User: Which surface of this YdhG-like domain-containing protein from Actinomycetota does my nanobody cover?

Target: MDEVEKVLAARAPGIAALARRACTLALDVFPDAVVTADADNIGFGAGRGYRGLVFVVTPQRAHVTLGIARGVGLPDPAGLLEGAGKVHRHVKIRGEADLDRPELRALMVAAVSASQ

Starting nanobody: EVQLLESGGGEVQPGGSLRLSCAASGFKIHLNAVSWYRQAPGKQREWVSTIDWNENIEYAESVKGRFTISRDNAKNTLYLQMSSLRAEDTAVYYCAKEKIDGEGDTFVPDSWGQGTLVTVKP

The predicted pose of the binder on its target:
């Protein structure tokens, strides 16, 4: 928690609030997550520093990026996942309404289930 | 502060192998995309390989099948295993931390190591 707040303290208040909300949602969906952080990123996974990351929350200048593990293989009927190339899939959070979408929660639940 | 320290370079015969290491500090490699680049004498620095937090891996076409990127998250260290080395692989090899360029969804390097020289003898 203190590690997460250090990431957020370096950000504009609006972005920090969105990122905190995204972290809260990630822990609601994945309550057993081990949280790790560095200056830019907050990770949610099965173990410390291990390959079991499921979510990564990254505060940006104008939005929050929610990275989702193995996003290409998940059911995403609302088309929330973005990314170019072979490797990168994420959801961009621009406001609280994006975090309130049941389609986002469903996608995140699917990601946790696929990681188990 | 972000630091990247490459090691493992040296001289090798054609067809030989080397393993490069990059010790990272100031960030966690398991939360980031990290890459290898190289610069041959008289040429521009070119991308070699990237691994991201989701363990998706990409290689430049010129090194596919010969180079393997990996990482050890506990040691916060990035590796490049190079095999079947050729004269054209001679270069200074750099480790880099990547960032996403805002809305473009592409990686761009934002921190570099000092480089380690790999020389493949003629």
């Amino acid at each position: 928690m203190d590690e997460v707040e250090k990431v957020l303290a370096a950000r504009a208040p609006g972005i920090a609030a969105l990122a905190r909300r995204a972290c809260t949602l990630a822990l609601d969906v994945f309550p057993d997550a081990v949280v790790t952080a560095d200056a830019d990123n907050i990770g949610f996974g099965a173990g410390r520093g291990y390959r079991g990351l499921v979510f990564v929350v990254t505060p940006q200048r104008a939005h929050v990026t929610l990275g989702i593990a193995r996003g290409v293989g998940l059911p995403d009927p609302a088309g929330l996942l973005e990314g170019a190339g072979k490797v990168h899939r994420h959801v961009k959070i621009r406001g609280e309404a994006d975090l309130d979408r049941p389609e986002l929660r469903a996608l995140m639940v699917a990601a946790v289930s696929a990681s188990q | 502060e972000v630091q990247l320290l490459e090691s493992g370079g040296g001289e090798v015969q054609p067809g030989g192998s080397l393993r490069l290491s990059c010790a990272a500090s100031g960030f966690k490699i398991h939360l980031n995309a990290v890459s290898w680049y190289r610069q041959a004498p008289g040429k521009q620095r070119e991308w070699v390989s990237t691994i991201d937090w989701n363990e998706n891996i990409e290689y430049a076409e010129s090194v596919k099948g010969r180079f393997t990127i990996s990482r050890d998250n506990a040691k916060n260290t990035l590796y490049l295993q190079m095999s079947s080395l050729r004269a054209e692989d001679t270069a200074v090899y750099y480790c880099a931390k990547e960032k996403i360029d805002g809305e473009g969804d592409t990686f761009v390097p934002d921190s570099w190591g000092q480089g380690t020289l790999v020389t493949v003898k003629p």

Expert: It covers a set of beta strands and their adjoining loops, including target Asp38, Leu53 and His88. All structures and binding changes here are computed predictions, unconfirmed by measurement. Numbering is sequential along each chain, without an antibody scheme.

User: Is it correct that the variant with Asn32Phe, Glu58Ile and Glu103Asp outperforms the starting design?

Expert: No, it is predicted to underperform badly. Binder Asn32 originally hydrogen-bonds to target Asp38 and Asn41, and binder Glu58 to the backbone of target Lys86, while position 103 makes little contact. Hydrophobic side chains cannot supply those bonds, but the variant has no reliable pose, so the cause is uncertain.

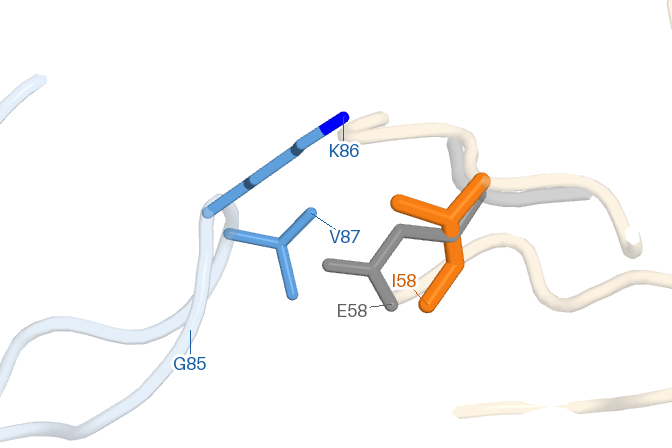
Glu58Ile is overlaid on the earlier pose, with the old side chain gray, the new one orange, and target Gly85, Lys86 and Val87 blue. In every panel, a dashed line is a polar contact in that particular model; the text counts only contacts that most of the models share.

User: Would ordering Gly102Ile give me a better binder?

Expert: No, a far worse one is predicted. This CDR3 glycine only grazes target His63 and Lys92, and with isoleucine the binder cannot be confidently placed. Contacts don't explain this; perhaps the loop needs glycine's flexibility or small size.

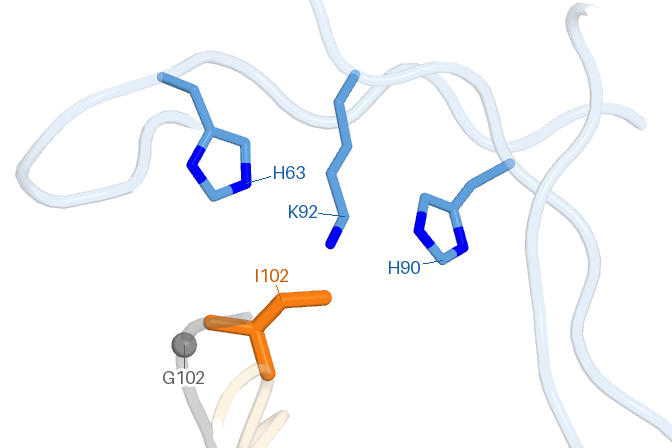
Gly102Ile is overlaid on the earlier pose near target His63, His90 and Lys92.

User: My colleague thinks Phe107Tyr binds more poorly. Is that true?

Expert: No, it is predicted to bind more strongly and becomes the best design so far. In CDR3, phenylalanine simply rests against target His88. Tyrosine hydrogen-bonds to that residue's side chain and backbone and packs against target Lys86 and Val87, while binder Trp53 gains a bond to the same histidine. The added hydroxyl probably suits this partly polar patch.

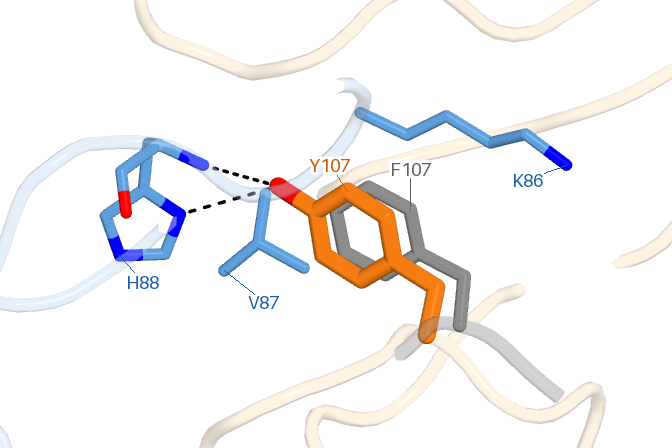
Phe107Tyr is shown with target Lys86, Val87 and His88.

User: True or false: adding His30Phe, Asp105Pro and Tyr107Pro would cost binding.

Expert: True, the predicted loss is large. In CDR1, Phe30 keeps packing but lacks histidine's hydrogen bond to target Thr36. Binder Pro105 gives up a salt bridge to target Lys92, and the tyrosine's contacts vanish. Two prolines may also distort CDR3, though no mutation can be blamed alone.

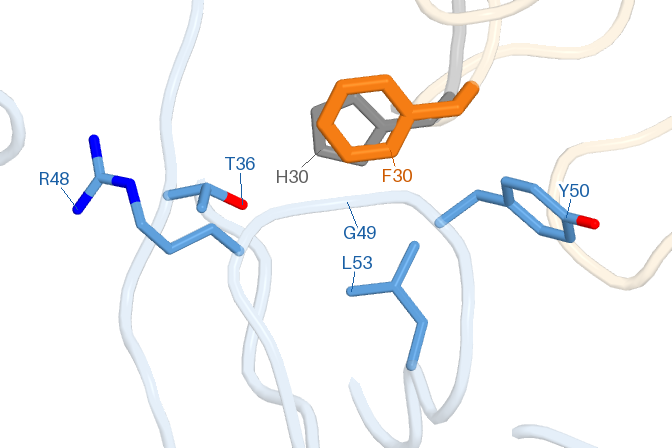
His30Phe is shown with target Thr36, Gly49, Tyr50 and Leu53.

User: Is it correct that Glu58Val outperforms the best design so far?

Expert: No, predicted performance is on par, so it is not adopted. Both side chains at this CDR2 position lie against target Lys86, suggesting that the negative charge adds little.

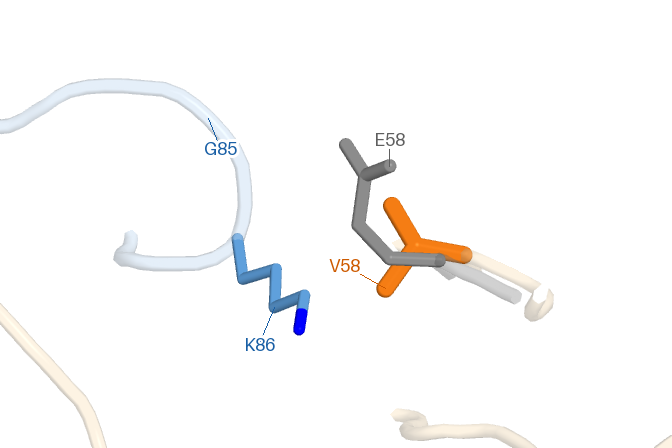
Glu58Val is shown beside target Gly85 and Lys86.

User: Would ordering Asn54Asp improve on what I have?

Expert: Yes, a better binder is predicted, and the mutation is kept alongside Phe107Tyr. This CDR2 residue still touches target Ala69 and adds backbone-mediated hydrogen bonds with target Arg70. Nearby, binder Asp52 gains bonds to target His88, although the salt bridge from binder Lys97 to target Asp40 disappears. A negative charge near arginine may help seat the loop.

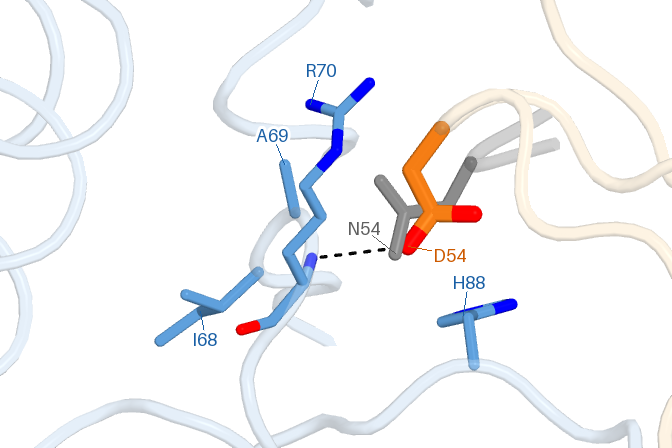
Asn54Asp is shown with target Ala69, Arg70 and His88.

User: Does Lys28Leu bind more poorly, as my colleague suspects?

Expert: Yes, far more poorly in the prediction. The CDR1 lysine packs against target Ala37 and Asp38 and hydrogen-bonds to the alanine's backbone. Leucine keeps only the contacts with target Asp38, and binder Glu103 loses its salt bridge to target Arg94. This acidic edge probably favors lysine's reach and amino group.

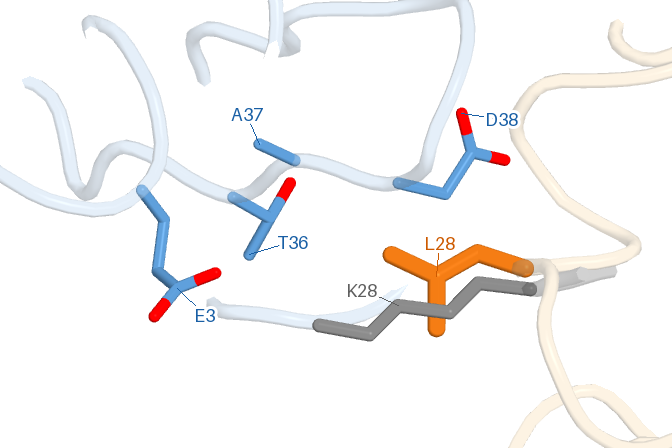
Lys28Leu is shown with target Glu3, Ala37 and Asp38.

User: True or false: Asn32Ser, Ile100Asp and Asp105Ile together would cost binding.

Expert: True, modelled binding falls. The shorter serine loses the hydrogen bonds to target Asp38 and Asn41. Binder Asp100 trades packing against target Val87 for a backbone bond to target Gln60, and binder Ile105 loses the polar links to target His90 and Lys92. The individual effects cannot be separated.

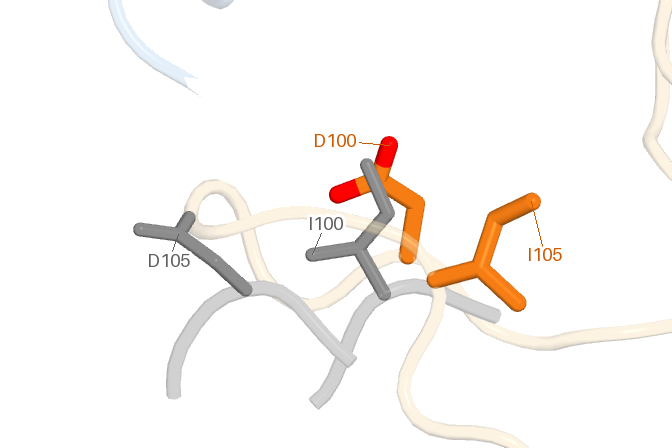
Asp105Ile and Ile100Asp are shown with the old binder overlaid on the new pose.

User: Is it correct that combining Trp53Tyr, Glu55Asp and Ile100Thr beats the best design so far?

Expert: No, it is expected to do far worse. In CDR2, Trp53 spans a largely hydrophobic patch and hydrogen-bonds to target His88. Tyrosine covers less and bonds to the backbone of target Ile68 instead. Binder Asp55 loses the salt bridge to target Arg51, while binder Thr100 exchanges target Val87 for a bond to Gln60. The smaller ring is one plausible cause.

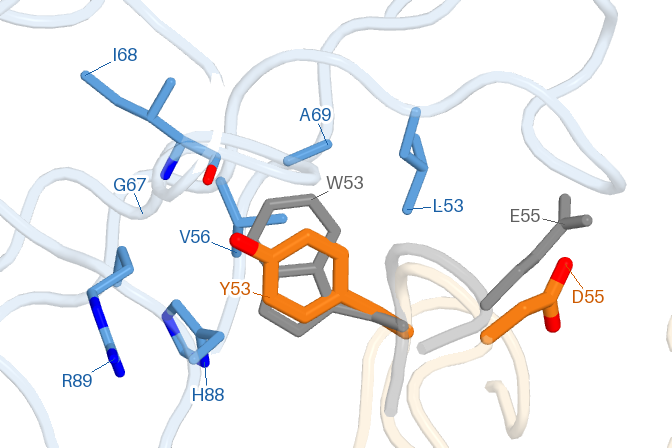
Trp53Tyr and Glu55Asp are shown with target Leu53, Val56, Ile68 and His88.

User: Would ordering Phe27Trp, Leu31Gly and Asp105Ser give me a better binder?

Expert: No, it is predicted to be much worse, with no dependable pose. Binder Phe27 only brushes target Asp38, but binder Leu31 nestles against target Ala37, Asp38 and Asn41. Glycine removes that side chain, and serine removes the charge that pairs with target Lys92. Either could matter, as could tryptophan's bulk.

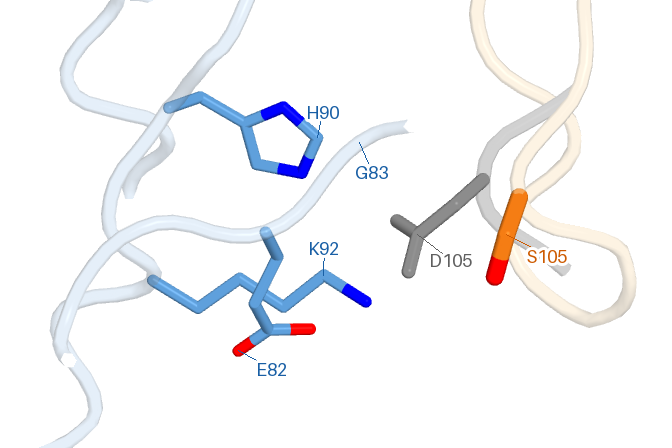
Asp105Ser is overlaid on the earlier pose near target Glu82, His90 and Lys92.

User: My colleague expects weaker binding from Trp53Gly, Glu58Gln and Tyr107His. Do you agree?

Expert: Yes, computed binding is far weaker, and the binder's placement is uncertain. The tryptophan and tyrosine both bond to target His88, and the glutamate leans on target Lys86. Removing one ring and shrinking the other may hollow out the interface.

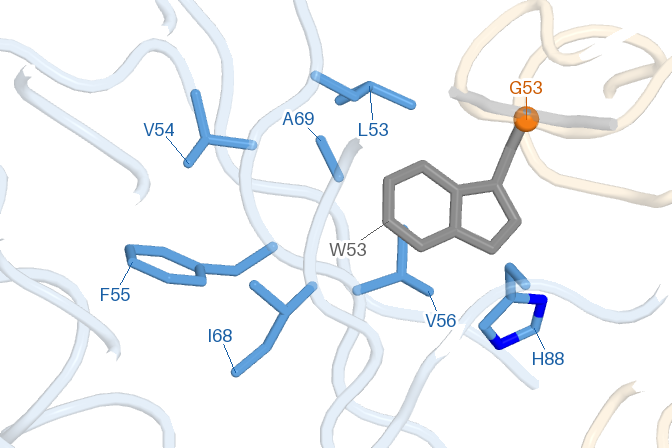
Trp53Gly is overlaid on the earlier pose near target Leu53, Val56, Ile68 and His88.

User: True or false: Leu31Tyr, Asp52Phe and Asp54Asn would cost binding.

Expert: True, a large loss is predicted, and no convincing pose emerges. Bulky rings replace the leucine against target Ala37 and the aspartate bonded to target His88, while the favorable Asn54Asp is reversed. Crowding and lost hydrogen bonds are both possible reasons.

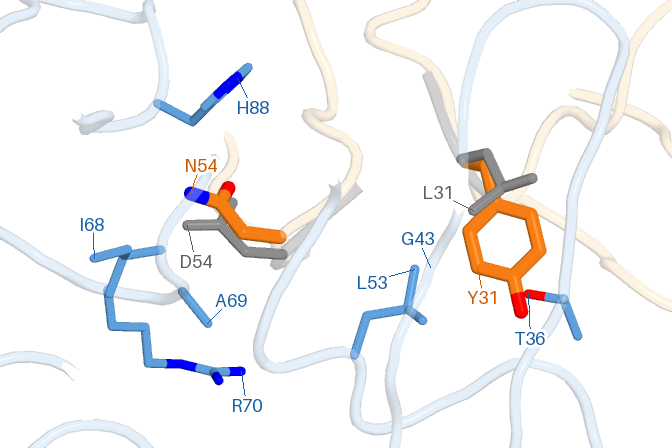
Leu31Tyr and Asp54Asn are overlaid on the earlier pose near target Thr36, Leu53, Ala69 and Arg70.

User: Is it correct that Trp53Phe alone outperforms the best design so far?

Expert: No, it is modelled as far worse. Phenylalanine retains most of the packing but loses target Val54 and the hydrogen bond to target His88. The bridge from binder Glu55 to target Arg51 also goes. An aromatic ring seems insufficient without tryptophan's size and ring NH.

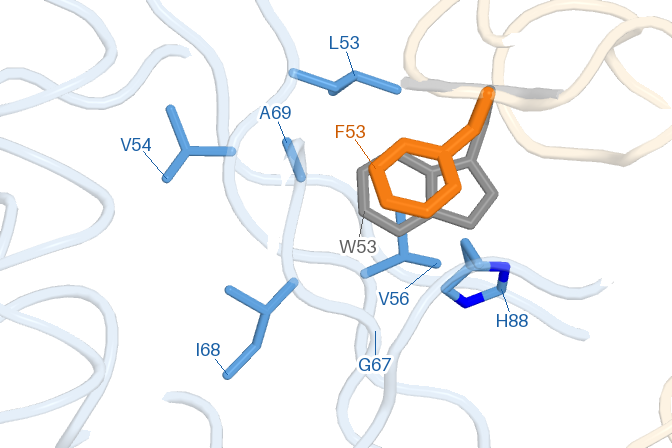
Trp53Phe is shown with target Leu53, Val54, Val56 and His88.

User: Would ordering Lys28Thr, Asp54Leu and Tyr107Pro improve my binder?

Expert: No, a much poorer binder is expected. The existing residues hydrogen-bond to target Ala37, Arg70 and His88, respectively. The mutations may loosen all three CDRs at once, but the pose is too uncertain to assign new contacts.

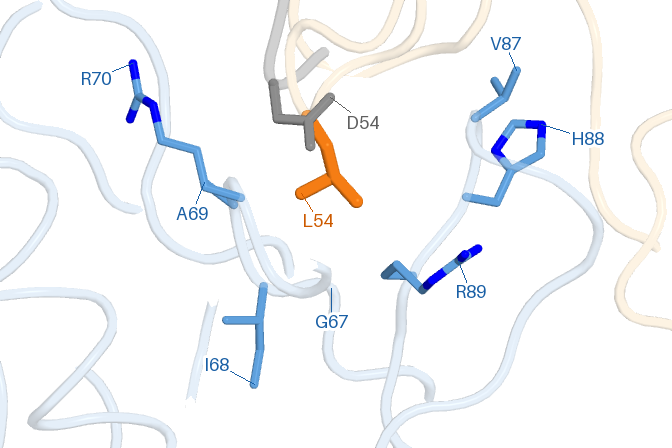
Asp54Leu is shown with target Ala69, Arg70 and His88.

User: Is Glu103Asp a poorer binder, as my colleague thinks?

Expert: No, predicted binding is comparable, and glutamate stays. Either acid in CDR3 forms salt bridges with target Lys92 and Arg94, so length seems unimportant here. Binder Glu55 again loses its bridge to target Arg51, suggesting that this link is dispensable.

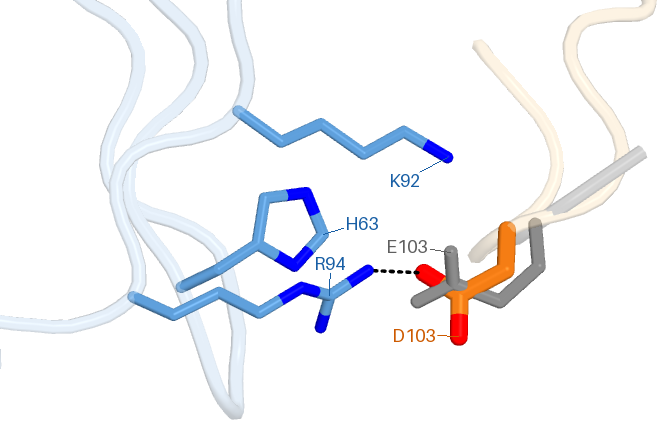
Glu103Asp is shown with target His63, Lys92 and Arg94.

User: True or false: Leu31Lys would cost binding.

Expert: True, predicted binding drops sharply, leaving no trustworthy pose. Leucine fits against target Ala37, Asp38 and Asn41. Despite the nearby acid, this spot probably needs compact hydrophobic packing and cannot easily bury a charge.

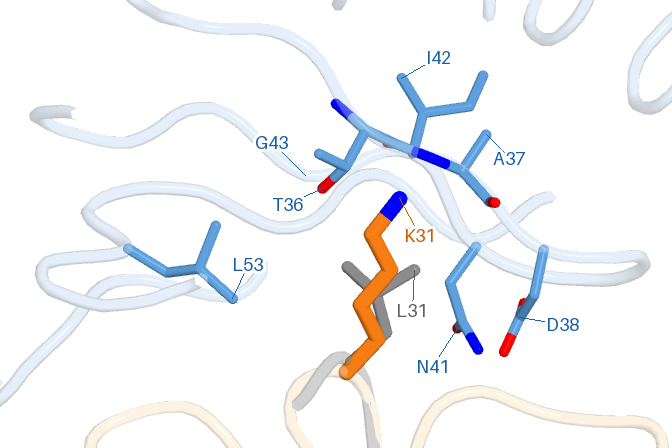
Leu31Lys is overlaid on the earlier pose near target Ala37, Asp38 and Asn41.

User: Is it correct that His30Ser, Glu58Val and Ile100Leu together outperform the best design so far?

Expert: Yes, they are predicted to outperform it, and all are kept. Binder Ser30 gives up the bond to target Thr36, and binder Val58 still meets target Lys86. Binder Leu100 retains target Val87 and extends to Gln60 and Thr65, while binder Lys97 regains its bridge to target Asp40. The broader packing may help, and Glu58Val alone was neutral earlier, but no single mutation can take the credit.

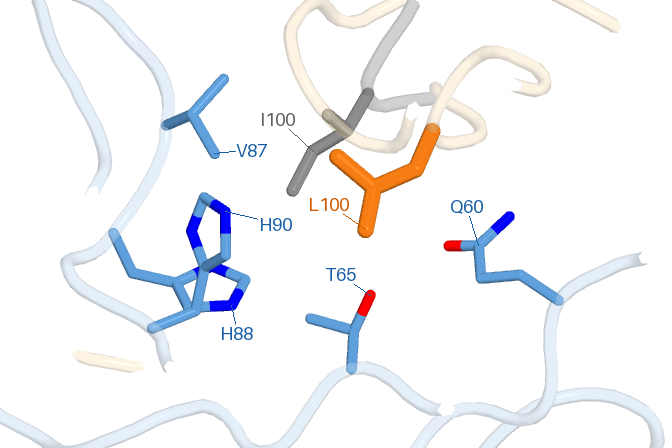
Ile100Leu is shown with target Gln60, Thr65 and Val87.

User: Which design is best overall, and what does this target want?

Expert: The best carries His30Ser, Asn54Asp, Glu58Val, Ile100Leu and Phe107Tyr, and is predicted to bind far better than the start, with a confidently modelled interface.

Final nanobody: EVQLLESGGGEVQPGGSLRLSCAASGFKISLNAVSWYRQAPGKQREWVSTIDWDENIVYAESVKGRFTISRDNAKNTLYLQMSSLRAEDTAVYYCAKEKLDGEGDTYVPDSWGQGTLVTVKP

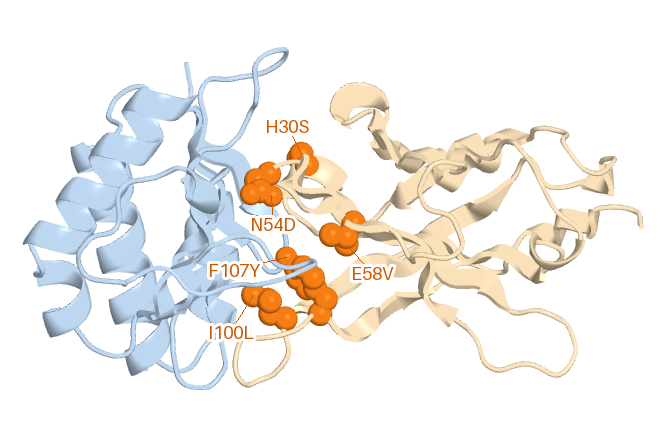
The final complex shows the target in pale blue, the binder in pale orange and side chains changed from the start as orange spheres.

The predictions favor surrounding target His88 with hydrogen-bonding partners: binder Asp52, Trp53 and Tyr107, with the tryptophan also covering the hydrophobic patch. They favor aspartate at binder position 54 beside target Arg70, and lysine at 28 and leucine at 31 against target Ala37 and Asp38.

Support for the binder's polar Asn32, hydrophobic Leu100 and acidic Asp105 is less direct, because they change only in combinations. Binder position 58 accepts glutamate or valine, and 103 either acid. The predictions argue against shrinking binder Trp53, putting leucine at 28 or lysine at 31, replacing Gly102 with a bulky residue and, more tentatively, adding prolines to CDR3.